Designing a Minibinder for TsaE

A phenylalanine on a helix of the target offers its aromatic ring to the binder, with charged and polar residues nearby. The target is TsaE, a tRNA threonylcarbamoyladenosine biosynthesis protein from Rhodospirillaceae, and the binder is a helical protein of 73 residues.

Target sequence: MDVSFIDKFKIKSEAETKFFAETVASLSGVGDVICLFGDLGAGKTGFCRAFIRSLTNSKQEVPSPTYTLVQNYQIIRQSNTVEIWHYDLYRTSAEDEVIELGIEDAFSEGIVLIEWPENAIKLLPKKRLEIHFEFSTYLEERIITLRGADKWQHFNIKNNKGVSA

Starting binder: QDLMEFAPSALFAQLKSDPNFTLDDAADQYIIFYKAYLRYVNGDELDEEELEEKAEEAAEEFKEQVEEELEEQ

Structure prediction before any mutation:
């Protein structure tokens, strides 16, 4: 039930970051919360842009919500409108401020991406995916640590025997 | 390369654990994944119509394999 370790791996290029983001997006649906941890410049916004564009379109403008704190996007899935909410909580200072952004309703009604989730750690749902971006010894590489609960725990790559050939 | 097995395995696991998640839901998500895979390996050289056709074909194969595995249980 609680968030726990899933896997740790390296991403060696922007193309790999894009594929990773698009893969996570393909597995995401209403009620999913994806939390992005890491320092400035570690790749969080690039991940979010690729994620959102994969579900909307390749030319979708995805501005960083650093100052607006939240941006939303709508997609059509099986004739239903689905909302994607992109939060950047870097500039928030208190939980009440985060609650006023409507984040709790977004958790249940849409797909939620959160940059700087540590600023709302007590509000985060237990059924979440955490993606931790760390810089590597090599300039363009990132070390990714996945942590999660519920359905995300089935993503342990070492132990997954899939439907693939 | 590990990401290649990630999505199919996750979708199959979700099919087994979530009674509200249907095979059609999984196929739709598989299409999104497979288009991402094709973009990654081909560097955006395929047009959208070709991506869609290939991904739909792959999703049908995925559905058939899942149905076979579920029936064996």
């Amino acid at each position: 039930m609680d968030v726990s370790f899933i896997d740790k791996f390296k991403i060696k290029s922007e193309a790999e970051t894009k594929f990773f983001a698009e893969t996570v997006a393909s597995l995401s649906g209403v009620g999913d919360v994806i939390c992005l941890f890491g320092d400035l410049g570690a790749g969080k916004t690039g991940f979010c842009r690729a994620f959102i564009r994969s579900l909307t379109n390749s030319k979708q403008e995805v501005p960083s919500p650093t100052y607006t704190l939240v941006q939303n996007y709508q997609i059509i899935r099986q004739s239903n409108t689905v909302e994607i909410w992109h939060y950047d909580l870097y500039r928030t200072s208190a939980e009440d401020e985060v609650i006023e952004l409507g984040i709790e309703d977004a958790f249940s009604e849409g797909i939620v991406l959160i940059e700087w989730p540590e600023n709302a750690i007590k509000l985060l749902p237990k059924k979440r995916l955490e993606i931790h971006f760390e810089f590597s010894t090599y300039l363009e590489e990132r070390i990714i640590t996945l942590r999660g609960a519920d359905k995300w725990q089935h993503f342990n790559i070492k132990n997954n025997k899939g439907v693939s050939a | 390369q590990d990401l290649m097995e990630f999505a199919p395995s996750a979708l199959f696991a979700q099919l087994k654990s979530d009674p509200n998640f249907t095979l059609d839901d999984a196929a739709d998500q598989y299409i999104i994944f497979y288009k991402a895979y094709l973009r990654y390996v081909n560097g955006d050289e395929l047009d959208e119509e070709e991506l869609e056709e290939k991904a739909e074909e792959a999703a049908e194969e995925f559905k058939e394999q899942v149905e076979e595995e579920l029936e064996e249980q």

That ring is the target's Phe19, and the binder's first two helices lie against it and its surroundings. All structures and effects here come from comparing computed models, and none is measured. Each variant edits the incumbent, the best binder so far, and is judged against it.

1. Glutamate in place of Asp28, on the binder's second helix, is predicted to be harmless. Aspartate hydrogen-bonds to the target's Gln78, and the longer glutamate bonds to that residue's backbone. One polar link replaces another, and the starting design remains the incumbent.

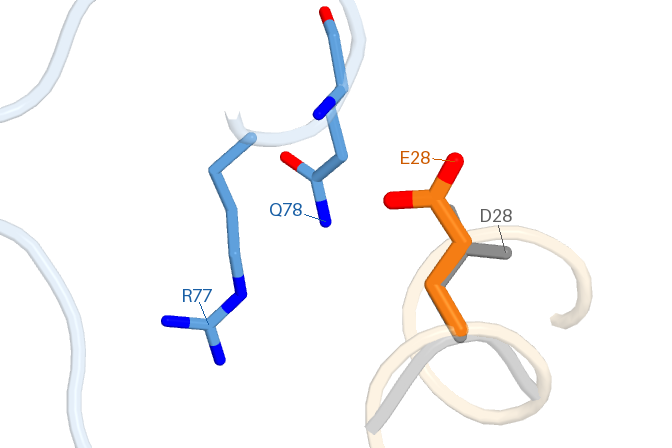
Glutamate in place of Asp28 near Arg77 and Gln78, with the old side chain gray, the new one orange and the target's residues blue. Throughout, dashed lines are the polar contacts of just the one model drawn; a bond that most other predictions lack is treated as absent in the text.

2. Tyrosine in place of Phe33, also on the second helix, is predicted to make no real difference. Either ring rests against the target's Phe19 and Thr23. The added hydroxyl finds no partner, and the binder's Gln29 loses its hydrogen bond to the backbone of the target's Ser26. Phenylalanine stays.

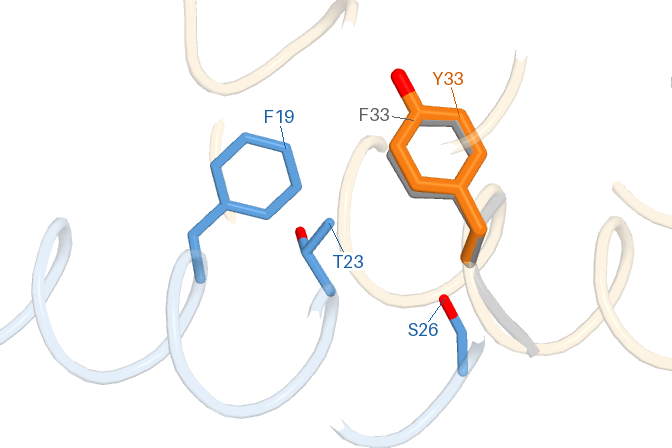
Tyrosine in place of Phe33, with the target's Phe19, Thr23 and Ser26.

3. Serine in place of Gln29 is predicted to be helpful. Glutamine packs against the target's Ser26 and hydrogen-bonds to the target backbone there and at Ser28. Serine keeps only the bond to Ser26, so the contacts do not explain the gain, though a short side chain may cost less to hold still. This variant becomes the incumbent.

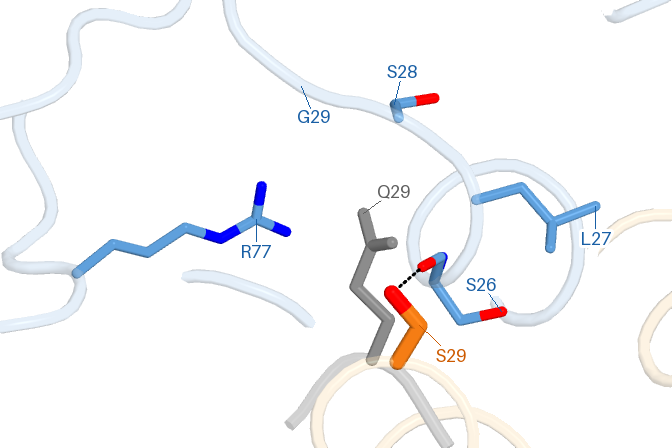
Serine in place of Gln29, with the target's Ser26, Leu27, Ser28 and Arg77.

4. Methionines in place of Leu3 and Tyr40 are together predicted to be harmful. On the first helix, Leu3 touches the target's Phe9, Phe19 and Phe20. On the second, Tyr40 covers the target's Ala15, Glu16 and Phe19 and hydrogen-bonds to Glu16. Each methionine meets only Phe19, so either loss of coverage could be responsible. Neither edit is kept.

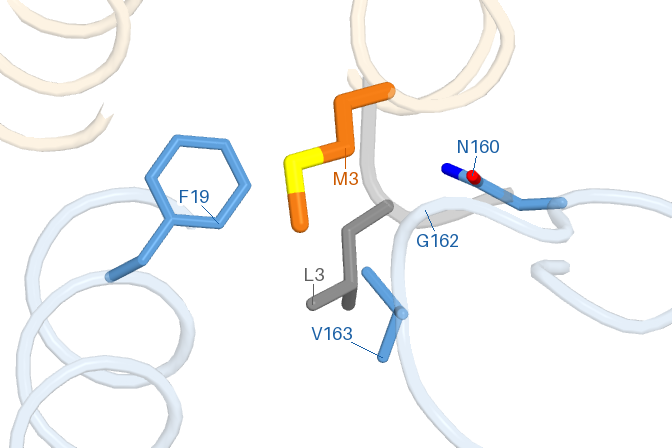
Methionine in place of Leu3 near the target's Phe19, with the old binder laid onto the new pose.

5. With tyrosine in place of Asp2 and serine in place of Ala10, the variant is predicted to be harmless. Near the binder's N-terminus, tyrosine retains aspartate's contact with the target's Ile157, reaches its Phe9, and packs against and hydrogen-bonds to its Asp7. Serine touches the target's Phe155 as well as Leu27, which alanine already meets. The wider contact brings no net benefit, and the incumbent stands.

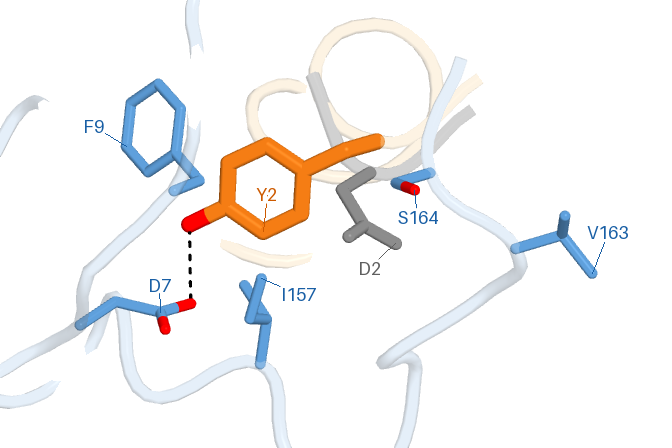
Tyrosine in place of Asp2, with the target's Asp7, Phe9 and Ile157.

6. Aspartate in place of Glu5 and isoleucine in place of Phe33 are predicted to be very harmful as a pair. In the incumbent, Glu5 hydrogen-bonds to the target's Asn160, and Phe33 lies against its Phe19 and Thr23. The variant has no reliable placement, so its contacts cannot be read. Losing the ring is a plausible cause, but the shorter acid may contribute. Both edits are dropped.

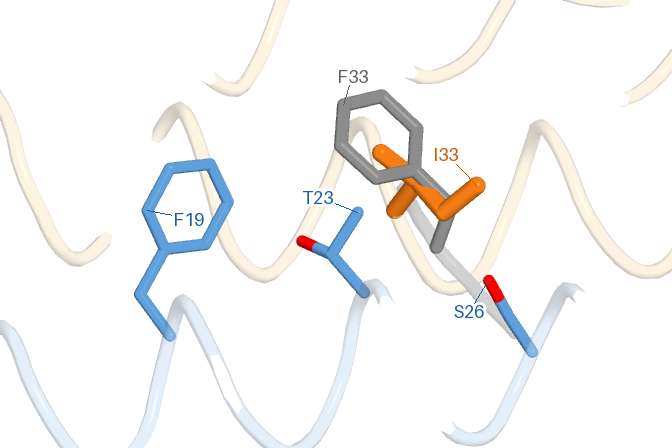
Isoleucine in place of Phe33, with the target's Phe19, Thr23 and Ser26.

7. Tyrosine in place of Ile32, combined with phenylalanine in place of Arg39, is predicted to be severely harmful. Ile32 fits against the target's Ser26 and Leu55, while Arg39 forms a salt bridge with its Glu22. Again the modelled arrangement is too uncertain to interpret. Tyrosine may be too bulky, and phenylalanine cannot pair with an acid, but the effects cannot be separated. The incumbent is retained.

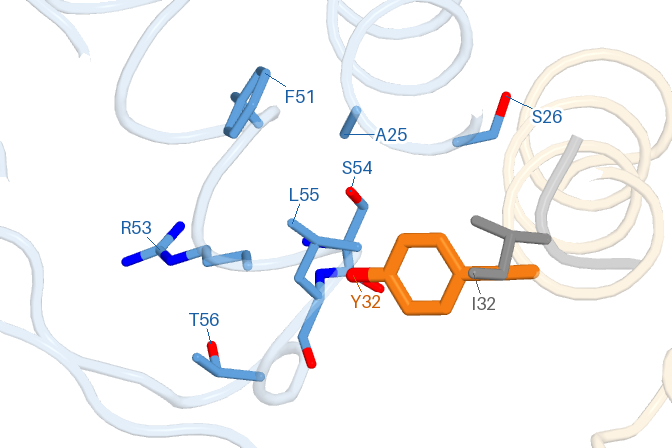
Tyrosine in place of Ile32 near the target's Ser26 and Leu55, with the variant laid onto the earlier design's pose.

8. For serine in place of Ala13, on the first helix, the predicted effect is neutral. Both small side chains touch the target's His154. The binder's Ser9 gains a hydrogen bond to the target's Asn160 without improving the whole, and alanine stays.

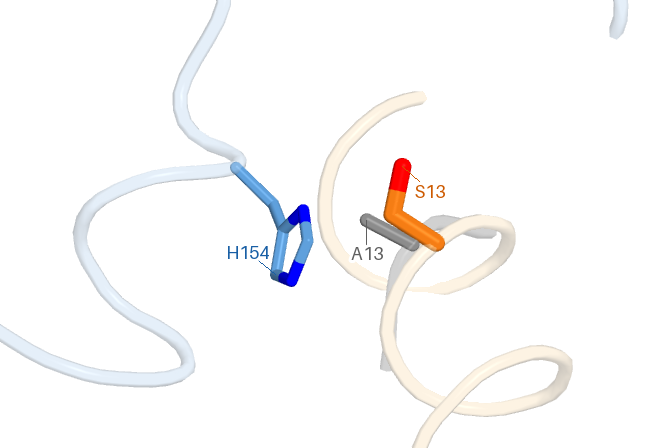
Serine in place of Ala13, with the target's His154.

9. Glutamate in place of Asp28, now beside Ser29, is predicted to be helpful. Where aspartate only hydrogen-bonds to the target's Gln78, glutamate bonds to its backbone, packs against it and Arg77, and forms a salt bridge with Arg77. The binder's Ser29 also gains a hydrogen bond to that arginine, and its Asp25 meets Gln78. Variant 1 has the same edit beside Gln29 and gains nothing, which suggests that the smaller neighbor lets the arginine approach. This variant is the new incumbent.

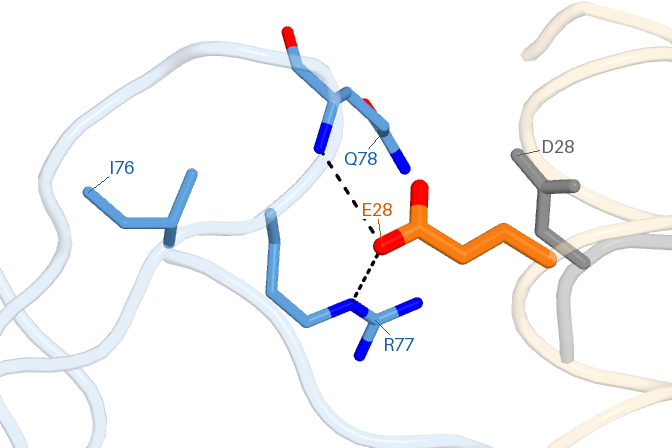
Glutamate in place of Asp28, with the target's Ile76, Arg77 and Gln78.

10. Tyrosine in place of Ala13 is predicted to be harmless. The ring keeps alanine's contact with the target's His154 and extends to its Lys151. Since serine is also tolerated, this position probably lies at an open edge where size matters little. The edit is not carried forward.

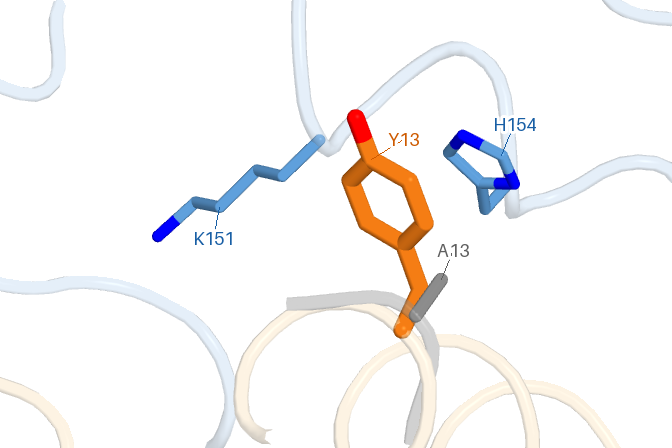
Tyrosine in place of Ala13, with the target's Lys151 and His154.

11. Glutamate in place of Arg39 is predicted to be strongly harmful. Arginine pairs with the target's Glu22, although it also lies near the like charge of the target's Lys18. Glutamate removes that repulsion but replaces the salt bridge with two facing acids. Complementing Glu22 appears to matter much more than avoiding Lys18, and arginine stays.

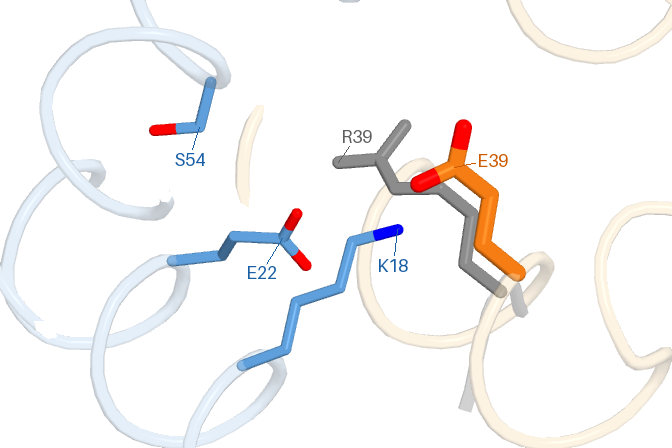
Glutamate in place of Arg39, with the target's Lys18 and Glu22.

12. A variant with threonine in place of Glu28 and isoleucine in place of Ala36 is predicted to be very harmful. Threonine loses the salt bridge to the target's Arg77 and only grazes Gln78. Alanine sits against the target's Phe19 and Glu22, whereas the bulkier isoleucine meets only Glu22. The binder shifts, and its Ser29 loses its hydrogen bonds to the target. Lost charge pairing, crowding or both may be responsible, and neither edit is kept.

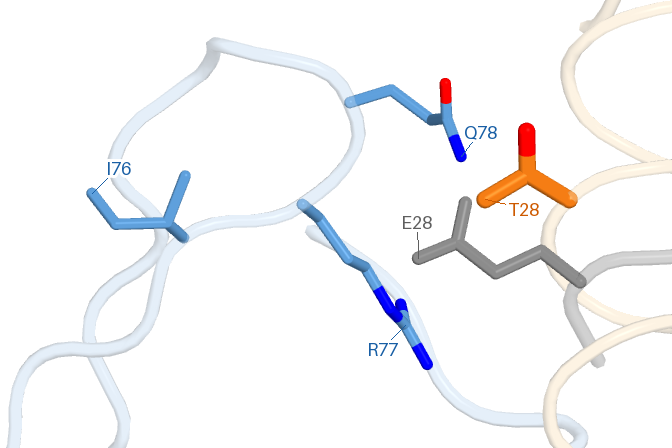
Threonine in place of Glu28, with the target's Ile76, Arg77 and Gln78.

13. Glutamine in place of Ile32 is predicted to be harmful. It retains isoleucine's contact with the target's Ser26 but loses Leu55, a leucine poorly matched by a polar amide. The binder moves, and its Glu28 no longer pairs with the target's Arg77. Isoleucine seems to help seat this part of the helix, and it remains.

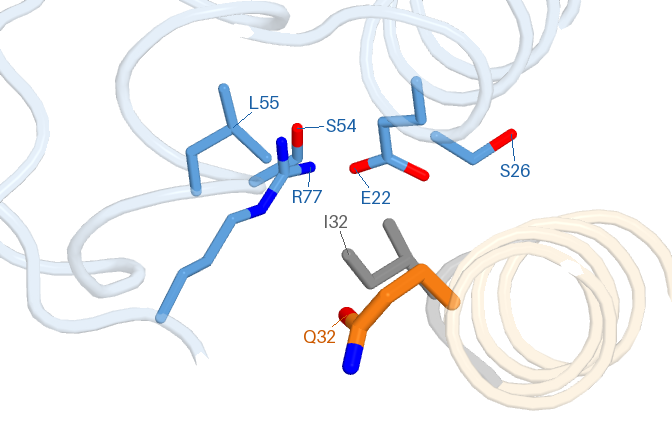
Glutamine in place of Ile32, with the target's Ser26, Leu55 and Arg77.

14. Together, tyrosine in place of Glu5 and leucine in place of Phe33 are predicted to be highly harmful. Neither residue at position 5 holds a lasting contact here. Leucine keeps phenylalanine's contact with the target's Thr23 but loses Phe19, and the binder shifts, giving up contacts with the target's Gln78. Alongside variants 2 and 6, this suggests that position 33 needs a ring, though both aliphatic replacements come with an edit at position 5. The incumbent stands.

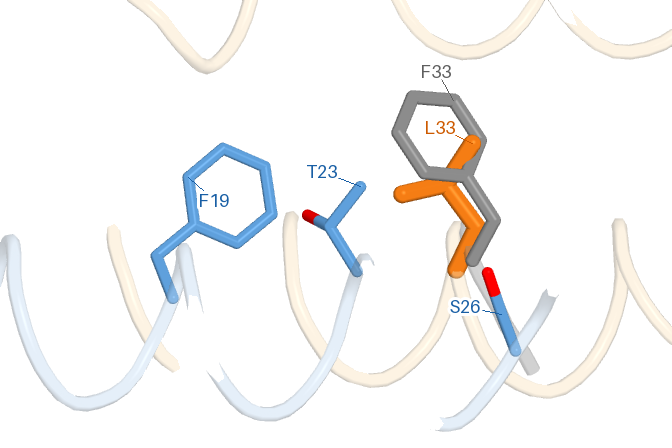
Leucine in place of Phe33, with the target's Phe19, Thr23 and Ser26.

15. Leucine in place of Phe6 and glutamate in place of Asp25 are predicted to be harmless in combination. Phenylalanine touches the target's Ile157, and leucine adds its Phe155 and Asn156. Either acid at position 25 rests against the target's Gln78. The binder repositions and its first helix gains contacts, but with no overall advantage, so the edits are set aside.

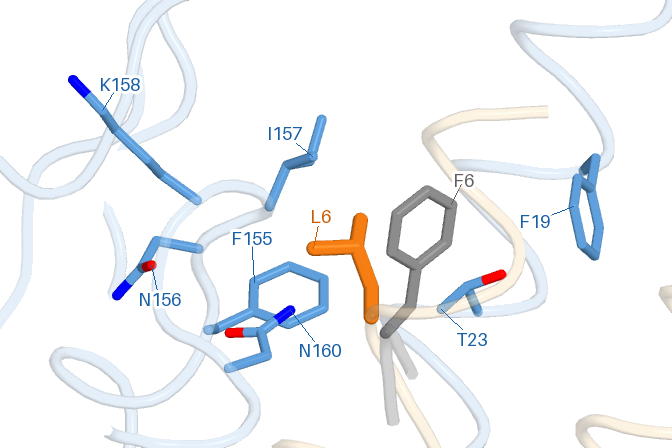
Leucine in place of Phe6, with the target's Phe155, Asn156 and Ile157.

16. The prediction for serine in place of Ala36 is that it is harmful. Serine preserves alanine's contacts with the target's Phe19 and Glu22 and even adds a hydrogen bond to Glu22. That bond may not repay the cost of stripping water from a hydroxyl beside the ring, and serine also favors helices less. Alanine is kept.

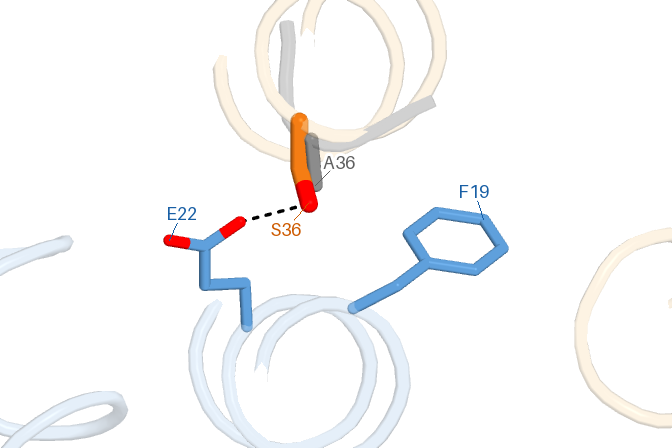
Serine in place of Ala36, with the target's Phe19 and Glu22.

17. Isoleucine in place of Phe6 and valine in place of Ala10 are jointly predicted to be helpful. Isoleucine adds the target's Phe155 to the existing contact with Ile157. Alanine touches only the target's Leu27, while valine also reaches Lys151, His154 and Phe155. The binder's Gln14 now packs against and hydrogen-bonds to Lys151. The branched side chains probably fill this largely nonpolar patch more closely, though neither can be credited alone. This variant becomes the incumbent.

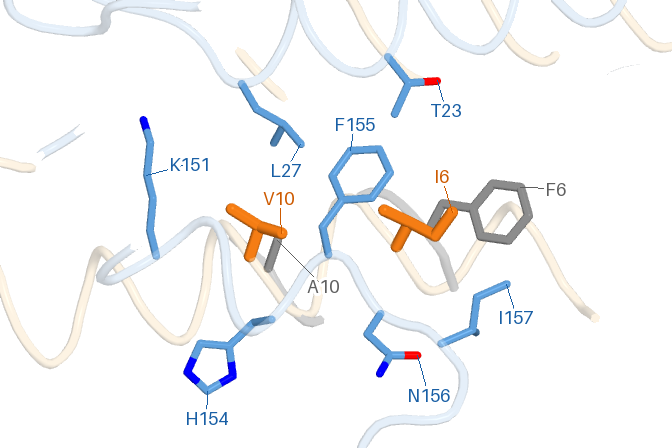
Isoleucine in place of Phe6 and valine in place of Ala10, with the target's Leu27, Lys151, His154, Phe155 and Ile157.

Variant 17 is the best design overall, carrying Ile6, Val10, Glu28 and Ser29. It is predicted to be far better than the start, and its interface is modelled with confidence.

Final binder: QDLMEIAPSVLFAQLKSDPNFTLDDAAESYIIFYKAYLRYVNGDELDEEELEEKAEEAAEEFKEQVEEELEEQ

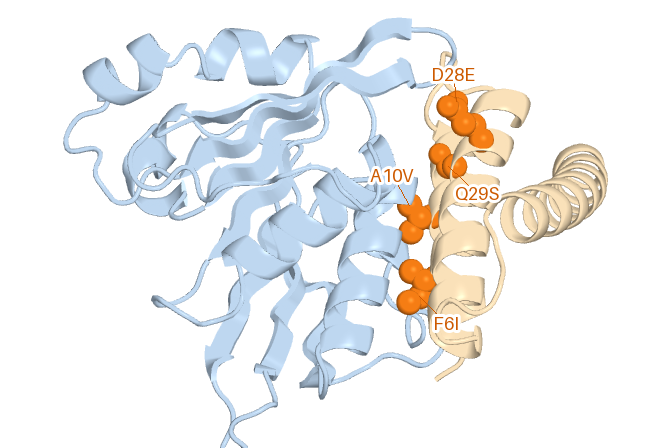
The final complex, with the target pale blue, the binder pale orange and the side chains that differ from the start as orange spheres.

Against this target, the predictions favor enclosing Phe19 with an aromatic ring at binder position 33 and a small, nonpolar alanine at 36, while retaining Leu3, Tyr37 and Tyr40 around it. They favor isoleucine at 32 against the target's Leu55, and branched nonpolar residues at 6 and 10, taken together, against its Leu27, Phe155 and Ile157. Charge pairs flank this core: the binder's Arg39 meets the target's Glu22, and its Glu28, with serine at 29, meets the target's Arg77. Position 13 accepts small or large side chains.

The predictions disfavor an acid at 39, a polar amide at 32 and a hydroxyl at 36. On the weaker evidence of paired edits, they also disfavor losing the ring at 33, adding bulk at 32 or 36, and placing methionines at 3 and 40. An extra contact is no guarantee of a better predicted design.